User: The target is a CobQ/CobB/MinD/ParA nucleotide binding domain-containing protein from Bacillales.

Target sequence: MRDQAESLRLRLNRRNEQSATKAIAITSGKGGVGKSNVSLNFSIMLSKRGFRVLLLDMDIGMGNIDILLGQSSHATIIDLFYERFSLYELIKNGPENISFIAGGTGLANIFTMDEEKVDFFLTQLQLVSEQYDYLIFDMGAGISEDRLRLLKAVHEIFIVTTPEPTAMTDAYAMMKYVHMQEKNIPFYVIVNRAQTDQEGRDTLRRLKSVAKQFLNKDIIPLGVLPEDRSVYKAVVRQTPFLLFDPASKISRAMYMLTDRYLSARAMDEERVQRSFNFFARLRHFLLER

Starting minibinder: GLKEEIEKLLAEMKVITDALNVLQKDLDEYYDDYFGITGDGSITEEAYLAKKAKFDKIYNAKDVVFDAKLRKLFSVENEYDAQ

Co-folded model of the target and the binder:
């Protein structure tokens, strides 16, 4: 029989773990790189590894997450303010126990809201975040001042690119844009749609080289996801590729990529015991003019 | 060769970034004085905004050139590695 002191210690440990909710923004320099598919399936893999995940689609209007899952939302962020809904009313259950807020809810509108609405939203988001280990923001493609305000506040930024020189250039431009304003946020880089593993590794090496040379920034090459025909089939079926074909090359690559991330995270937590307050930073940047 | 073109592009890109870094340091000094971080705060908002506007114009023009050279660099590197 467990004693009462052990039960209390377990509850306190869970509370401490919840207070360490990690905010990750997943972005790309251009559209068409498969960013939302990467966001969705990475979120699913984190959940399969035992983490509680909230995936937030930050695209304006109908976002790619809505399309990938074949779901739509009737409630919006406007309803939150006028109907005094809890943010929980916007959260839907996704596959493999992830939670998500669909792009149709209009979350990106927070970038143009007044102080009262920003404060109300952030209070709600902070309360919700206590239920999750990860908040994953699927950002819209491209560079914008509005998106920069969120990108500067998160703990980690994932940059999704492809081996195409234009995609690589736009990925670098995104890194430069963020780095010039916030130098300490780690960039993890994922290369998607690689024709071969070597092509993907070369792409990571080249991006790492230019980031170091011209930004003096050490980016973290997280992994390579191959071009895989099962991705198109999964999108047509509105099913995440991890679930559509778990044995596919891209599914196996996603398993390894996520496990690499989690191994690196464990090492960082042993070395760095502190993290900044995401919500305080986000409030500051959202209200900055 | 392709290796020589890569080295040329890298050198040209470095010239651009060095120039922008010099301009950024000048703007940072104006910013710090205007917001009272350093200096005597004699910089007016109007003077700061005028300085920032000039910086933004130069920065954006050079950034377009840098991005074009970067895109070319990645293309040449792909060709070089394919040999």
């Amino acid at each position: 029989m467990r004693d009462q002191a052990e039960s209390l210690r377990l509850r306190l440990n869970r509370r401490n773990e919840q207070s360490a909710t990690k905010a990750i923004a997943i972005t790309s320099g251009k559209g068409g790189v498969g960013k939302s598919n990467v966001s969705l399936n990475f979120s699913i893999m984190l959940s399969k590894r035992g983490f509680r995940v909230l995936l937030l689609d930050m695209d304006i209007g109908m976002g790619n997450i809505d399309i990938l899952l074949g779901q739509s939302s009737h409630a919006t962020i406007i309803d939150l303010f006028y109907e005094r809904f809890s943010l929980y009313e916007l959260i839907k259950n996704g596959p493999e126990n992830i939670s998500f807020i669909a792009g149709g809810t209009g979350l990106a509108n927070i970038f143009t809201m007044d102080e009262e609405k920003v404060d109300f939203f952030l209070t709600q988001l902070q309360l919700v975040s206590e239920q999750y280990d990860y908040l994953i923001f699927d950002m819209g493609a491209g560079i914008s001042e509005d998106r920069l305000r969120l990108l500067k506040a998160v703990h980690e930024i994932f940059i999704v690119t492809t081996p195409e020189p234009t995609a690589m250039t736009d990925a670098y431009a995104m890194m430069k844009y963020v780095h010039m304003q916030e130098k300490n946020i780690p960039f993890y880089v994922i290369v998607n749609r690689a024709q071969t593993d070597q092509e993907g590794r070369d792409t990571l090496r080249r991006l790492k080289s230019v980031a170091k040379q011209f930004l003096n920034k050490d980016i973290i090459p997280l992994g390579v996801l191959p071009e895989d025909r099962s991705v198109y089939k999964a999108v047509v079926r509105q099913t995440p590729f991890l679930l559509f074909d778990p044995a596919s090359k891209i599914s196996r690559a996603m398993y390894m990529l996520t496990d690499r991330y989690l191994s690196a995270r464990a090492m960082d937590e042993e070395r760095v015991q502190r993290s900044f307050n995401f919500f305080a930073r986000l409030r500051h940047f959202l209200l900055e003019r | 060769g392709l290796k020589e073109e890569i080295e040329k592009l890298l050198a040209e890109m470095k010239v651009i970034t060095d120039a922008l870094n010099v301009l950024q340091k000048d703007l940072d000094e104006y910013y710090d004085d205007y917001f009272g971080i350093t200096g005597d705060g004699s910089i007016t908002e109007e003077a700061y905004l005028a300085k920032k506007a000039k910086f933004d114009k130069i920065y954006n023009a050079k950034d377009v050139v840098f991005d074009a050279k970067l895109r070319k660099l990645f293309s040449v590197e792909n060709e070089y590695d394919a040999q």

Every structure and outcome here is a computed prediction, not a laboratory measurement.

With the starting binder as the reference, does R71E improve binding?

Advisor: No, it is predicted to be roughly neutral. Arg71, on binder helix 2, rests against target Thr169. Glu71 also reaches target Pro165 and hydrogen-bonds to Thr166 and Thr169, but these contacts bring no evident gain, so Arg71 stays.

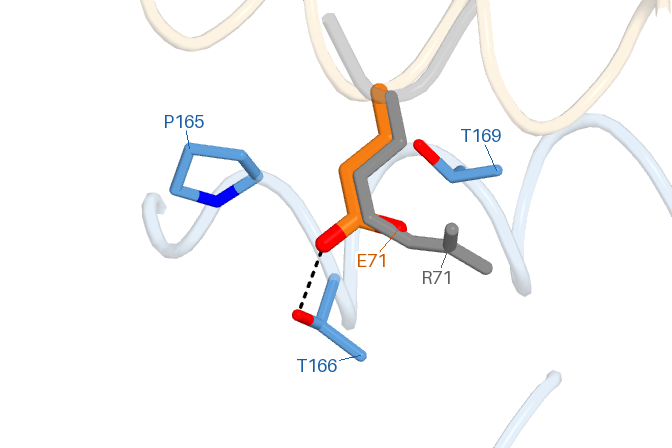
R71E beside target Pro165, Thr166 and Thr169, with the old side chain gray, the new one orange and target residues blue. Throughout, dashed lines are the polar contacts of just the one model drawn; only those that persist from model to model count as bonds in the text.

User: How does Y59W+F66Y+F74Y affect affinity?

Advisor: Predicted affinity falls sharply. On binder helix 2, Tyr59 normally meets target Met180, Phe66 meets target Tyr172 and Phe214, and Phe74 sits among target Pro165, Met168, Thr169, Arg206 and Val210. The variant cannot be placed reliably, and no single change can be blamed.

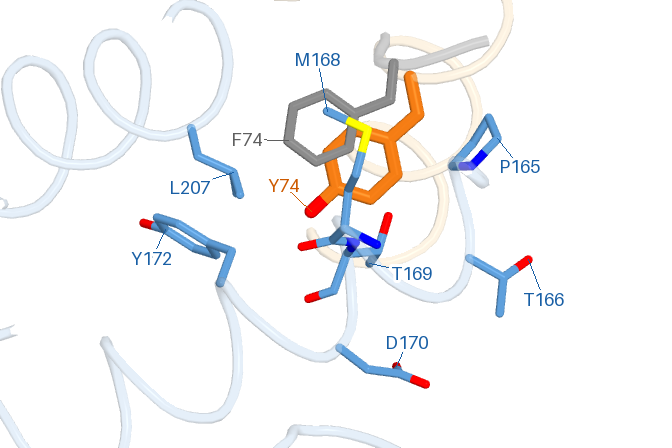
F74Y laid onto the reference pose, near target Pro165, Met168 and Thr169.

User: What is the predicted consequence of N78I?

Advisor: Improvement, and a large one. Near the end of binder helix 2, Asn78 hydrogen-bonds to target Arg206, whereas Ile78 lies against target Pro165. Covering the nonpolar proline ring is probably worth more than the polar bond. This design becomes the reference.

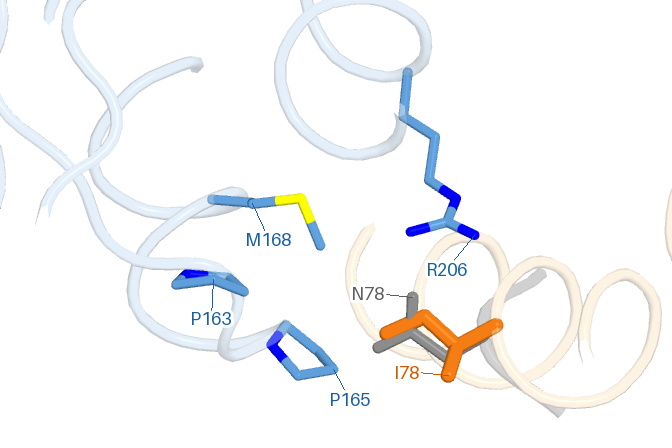
N78I with target Pro165 and Arg206.

User: In which direction does F66Y push binding?

Advisor: Steeply downward, in the prediction. Binder Phe66 contacts target Tyr172 and Phe214, and adding just a hydroxyl leaves no dependable binding pose. This aromatic patch may lack room or a partner for it. The same change could account for the earlier triple variant's decline.

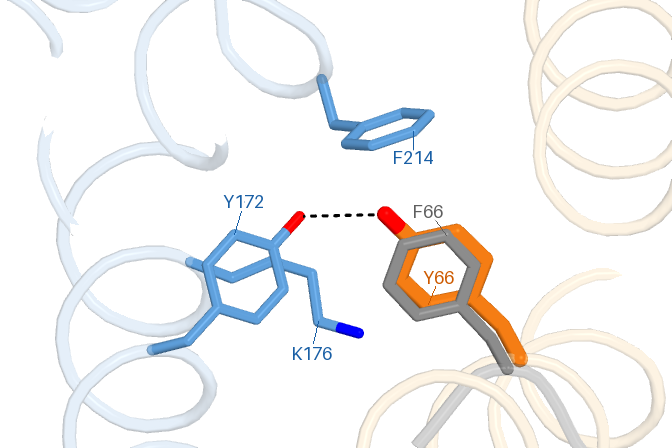
F66Y with target Tyr172, Lys176 and Phe214.

User: How does I78Y compare with the reference?

Advisor: It is expected to underperform by a wide margin. Binder Tyr78 keeps the contact with target Pro165 and adds a hydrogen bond to Glu199, but binder Arg71 loses touch with that proline. The bulky ring may disturb the local fit.

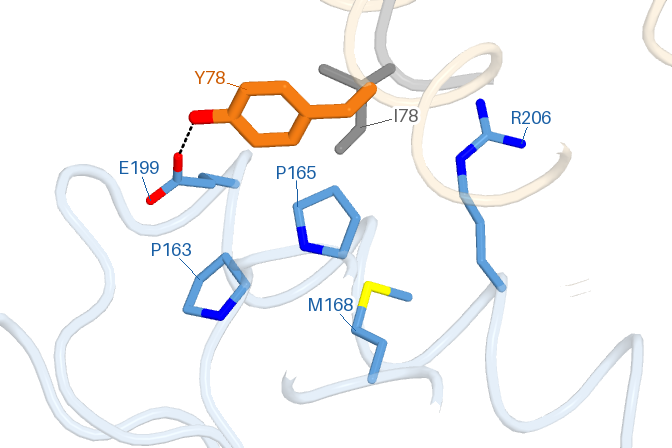
I78Y with target Pro165, Glu199 and Arg206.

User: Does R71N+F74W+D81W improve binding?

Advisor: No, predicted binding is far worse. Binder Asn71 and Trp74 stay against much the same target patch, both hydrogen-bonding to Thr169. Replacing binder Asp81 removes salt bridges to target Arg205 and Arg206, and Trp81 only grazes the latter. Lost charge pairing or crowding could be responsible.

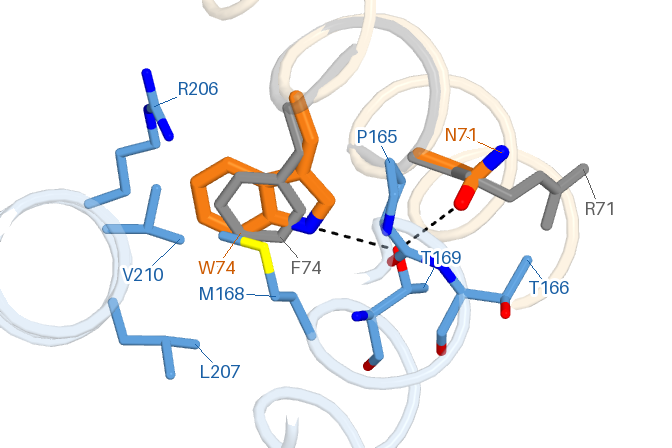
F74W and R71N with target Pro165, Thr166, Met168 and Thr169.

User: What is the effect of L20Q on affinity?

Advisor: Modelled affinity increases. Leu20, on binder helix 1, has no lasting target contact, while Gln20 hydrogen-bonds to target Lys176. That lysine gains a contact with binder Tyr59 and loses its salt bridge to binder Asp67. An amide plausibly suits the charged neighbor better than leucine does. The new reference carries L20Q+N78I.

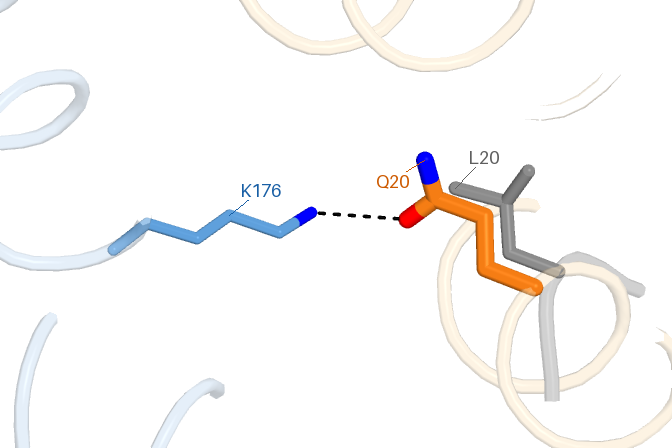
L20Q with target Lys176.

User: Describe the predicted effect of L10K+Y48F+D63N.

Advisor: None. On binder helix 1, Leu10 leans on target Phe214, while Lys10 only brushes it and Gln213. On helix 2, Asn63 trades a salt bridge with target Lys176 for a hydrogen bond, and position 48 stays off the interface. The changes seem tolerated together but are not kept.

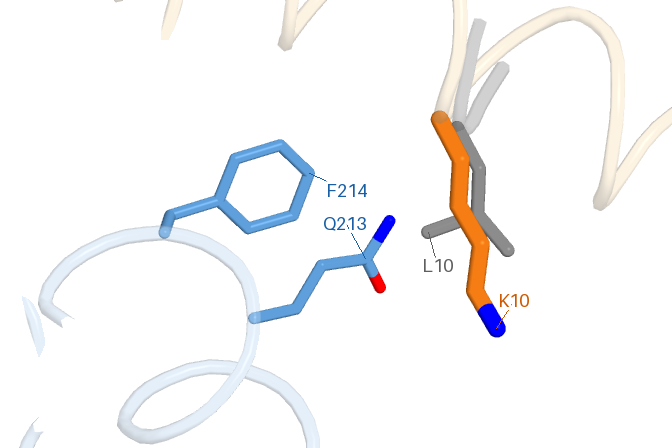
L10K with target Gln213 and Phe214.

User: Which way does K14Q+F35K+D67N move binding?

Advisor: Upward, as modelled. On binder helix 1, Gln14 settles against target Phe214, which Lys14 hardly reaches, and position 35 makes no consistent contact either way. On helix 2, Asn67 touches target Thr169 as Asp67 does. Better coverage of Phe214 may help, though no change is isolated. All three join the reference.

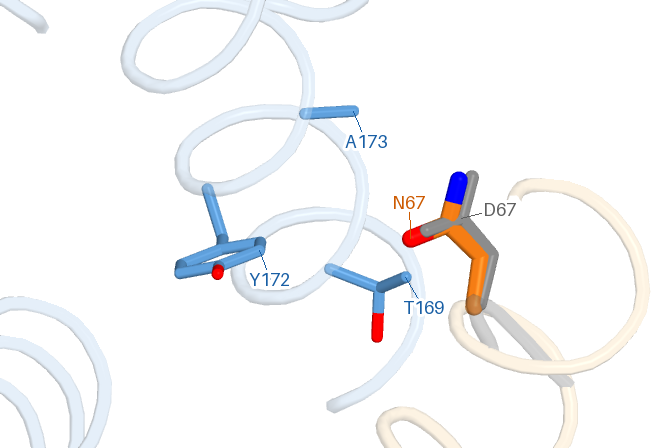
D67N with target Thr169, Tyr172 and Ala173.

User: How does D63Q fare against the reference?

Advisor: It is predicted to match it. Binder Gln63 replaces the salt bridge to target Lys176 with a hydrogen bond and packing, while binder Tyr59 loses contact with that lysine. A neutral polar partner appears sufficient, but Asp63 stays.

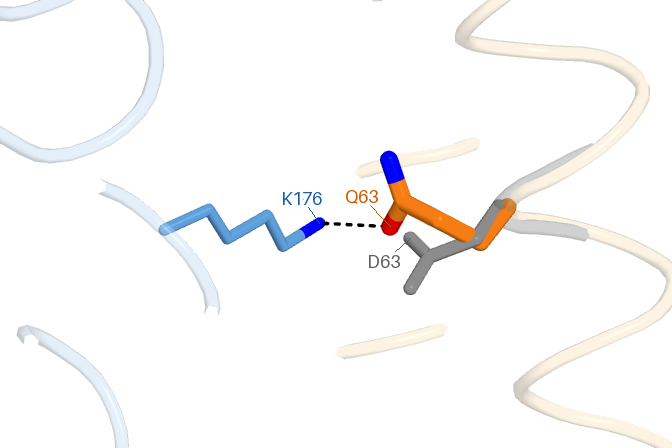
D63Q with target Lys176.

User: Does F66W improve binding?

Advisor: No, it makes predicted binding worse. Binder Trp66 still meets target Tyr172 and Phe214, but binder Tyr59 no longer touches target Lys176. That loss also accompanies the neutral D63Q, so the contacts explain little. Together with F66Y, this suggests a site fitted to phenylalanine.

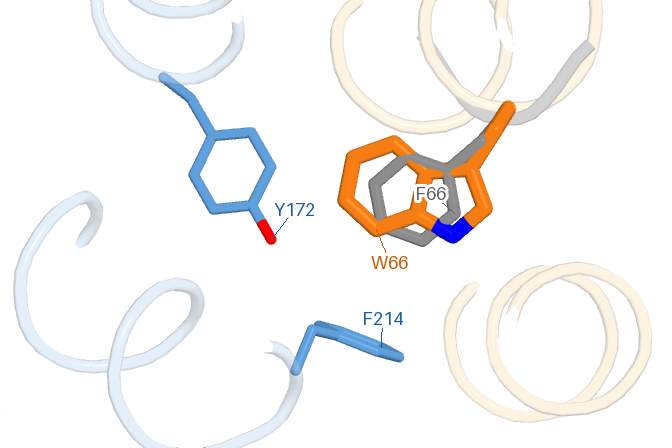
F66W with target Tyr172 and Phe214.

User: Evaluate the effect of L10F on affinity.

Advisor: There is no discernible effect on computed affinity. Binder Phe10 covers target Gln213 as well as Phe214, and binder Gln14 gains a hydrogen bond to Gln213. Position 10 seems permissive, and Leu10 remains.

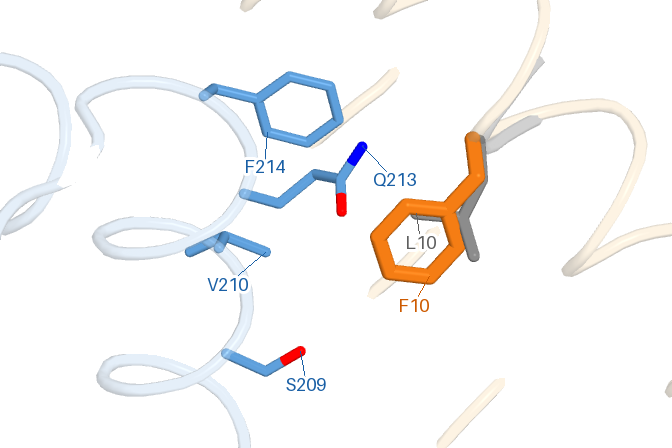
L10F with target Gln213 and Phe214.

User: What verdict describes the prediction for F74Q?

Advisor: Decline, and a steep one. Binder Gln74 hydrogen-bonds to the backbone of target Pro163 and still touches Pro165 and Met168, but gives up Thr169, Arg206 and Val210. Binder Arg71 and Ile78 also lose Pro165. The phenyl ring probably fills a largely nonpolar hollow and seats its neighbors.

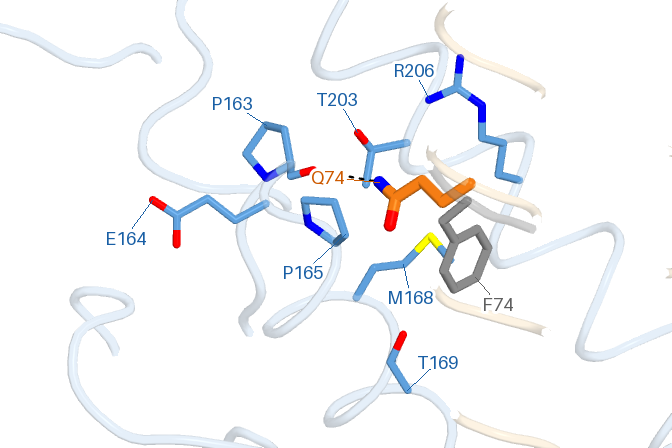
F74Q with target Pro163, Pro165, Met168 and Thr169.

User: Where does F74E+E77D+D81Q take binding?

Advisor: Far downward, by prediction. Binder Glu74 retains only target Met168, and binder Arg71 and Ile78 again lose target Pro165. Binder Gln81 forfeits the salt bridges to target Arg205 and Arg206, although binder Asp77 pairs with both. Losing Phe74 is a likely cause, given F74Q, but the other changes may contribute.

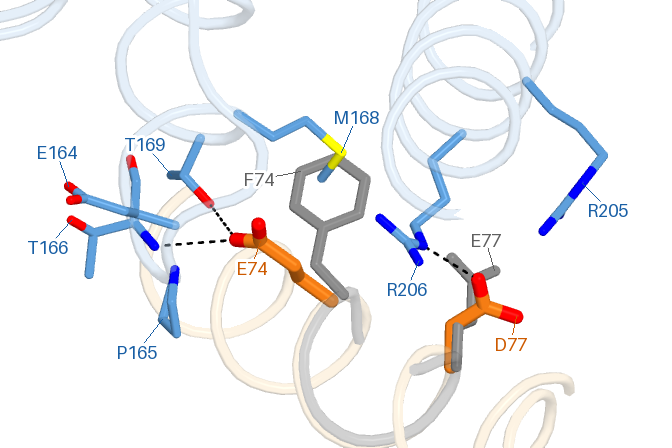
F74E and E77D with target Met168, Arg205 and Arg206.

User: How does I78M measure up to the reference?

Advisor: It is expected to perform about equally. Binder Met78 contacts target Pro165 and Arg206, just as Ile78 does in this reference. A nonpolar side chain without a ring seems to suffice, and Ile78 stays.

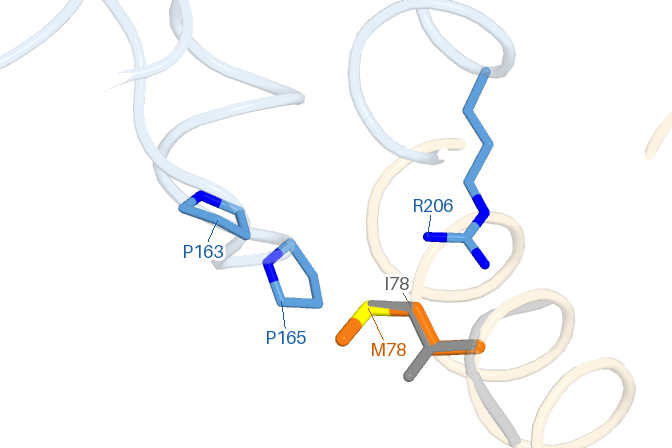
I78M with target Pro163, Pro165 and Arg206.

User: Does M13N+L70K+F74W improve binding?

Advisor: No, modelled binding is much worse. In the reference, Met13 on binder helix 1 touches target Phe214, Leu70 on helix 2 meets target Thr169, Tyr172 and Val210, and binder Phe74 fills the adjoining site. The variant has no trustworthy pose. Polar groups on nonpolar surfaces or an oversized ring could each explain that.

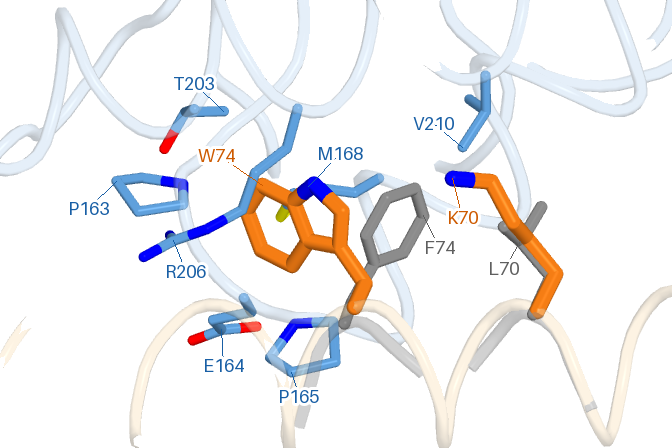
F74W and L70K laid onto the reference pose, near target Pro165, Met168, Arg206 and Val210.

User: Which design is best overall, and what does this target want?

Advisor: The best is K14Q+L20Q+F35K+D67N+N78I, which has a confidently modelled interface and is predicted to bind far better than the start.

Final sequence: GLKEEIEKLLAEMQVITDAQNVLQKDLDEYYDDYKGITGDGSITEEAYLAKKAKFDKIYNAKDVVFNAKLRKLFSVEIEYDAQ

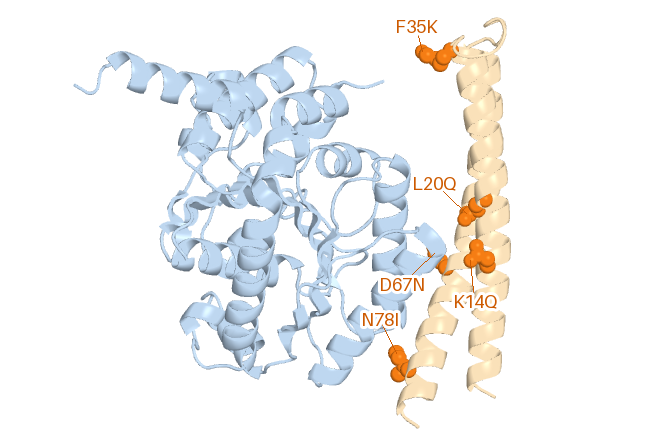
The final complex, with the target pale blue, the binder pale orange and side chains that differ from the start as orange spheres.

The predictions favor a nonpolar stripe along binder helix 2: Phe66 against target Tyr172 and Phe214, Phe74 among target Pro165, Met168 and Val210, and isoleucine or methionine at 78 over target Pro165. Binder Leu70 lies within this stripe, though it is never changed alone.

Around the stripe, they favor polar partners for the target's basic residues. Binder Gln20 and an aspartate or amide at 63 serve target Lys176, while binder Glu77 and Asp81 face the target's Arg205 and Arg206 patch, with less certain individual value. Binder Leu10, Met13 and Gln14 cover target Phe214, and positions 10 and 71 tolerate some variation.

The predictions disfavor tyrosine or tryptophan at 66, tyrosine at 78, and every design tried that replaces Phe74. An added hydrogen bond does not appear to repay disturbed packing in this stripe.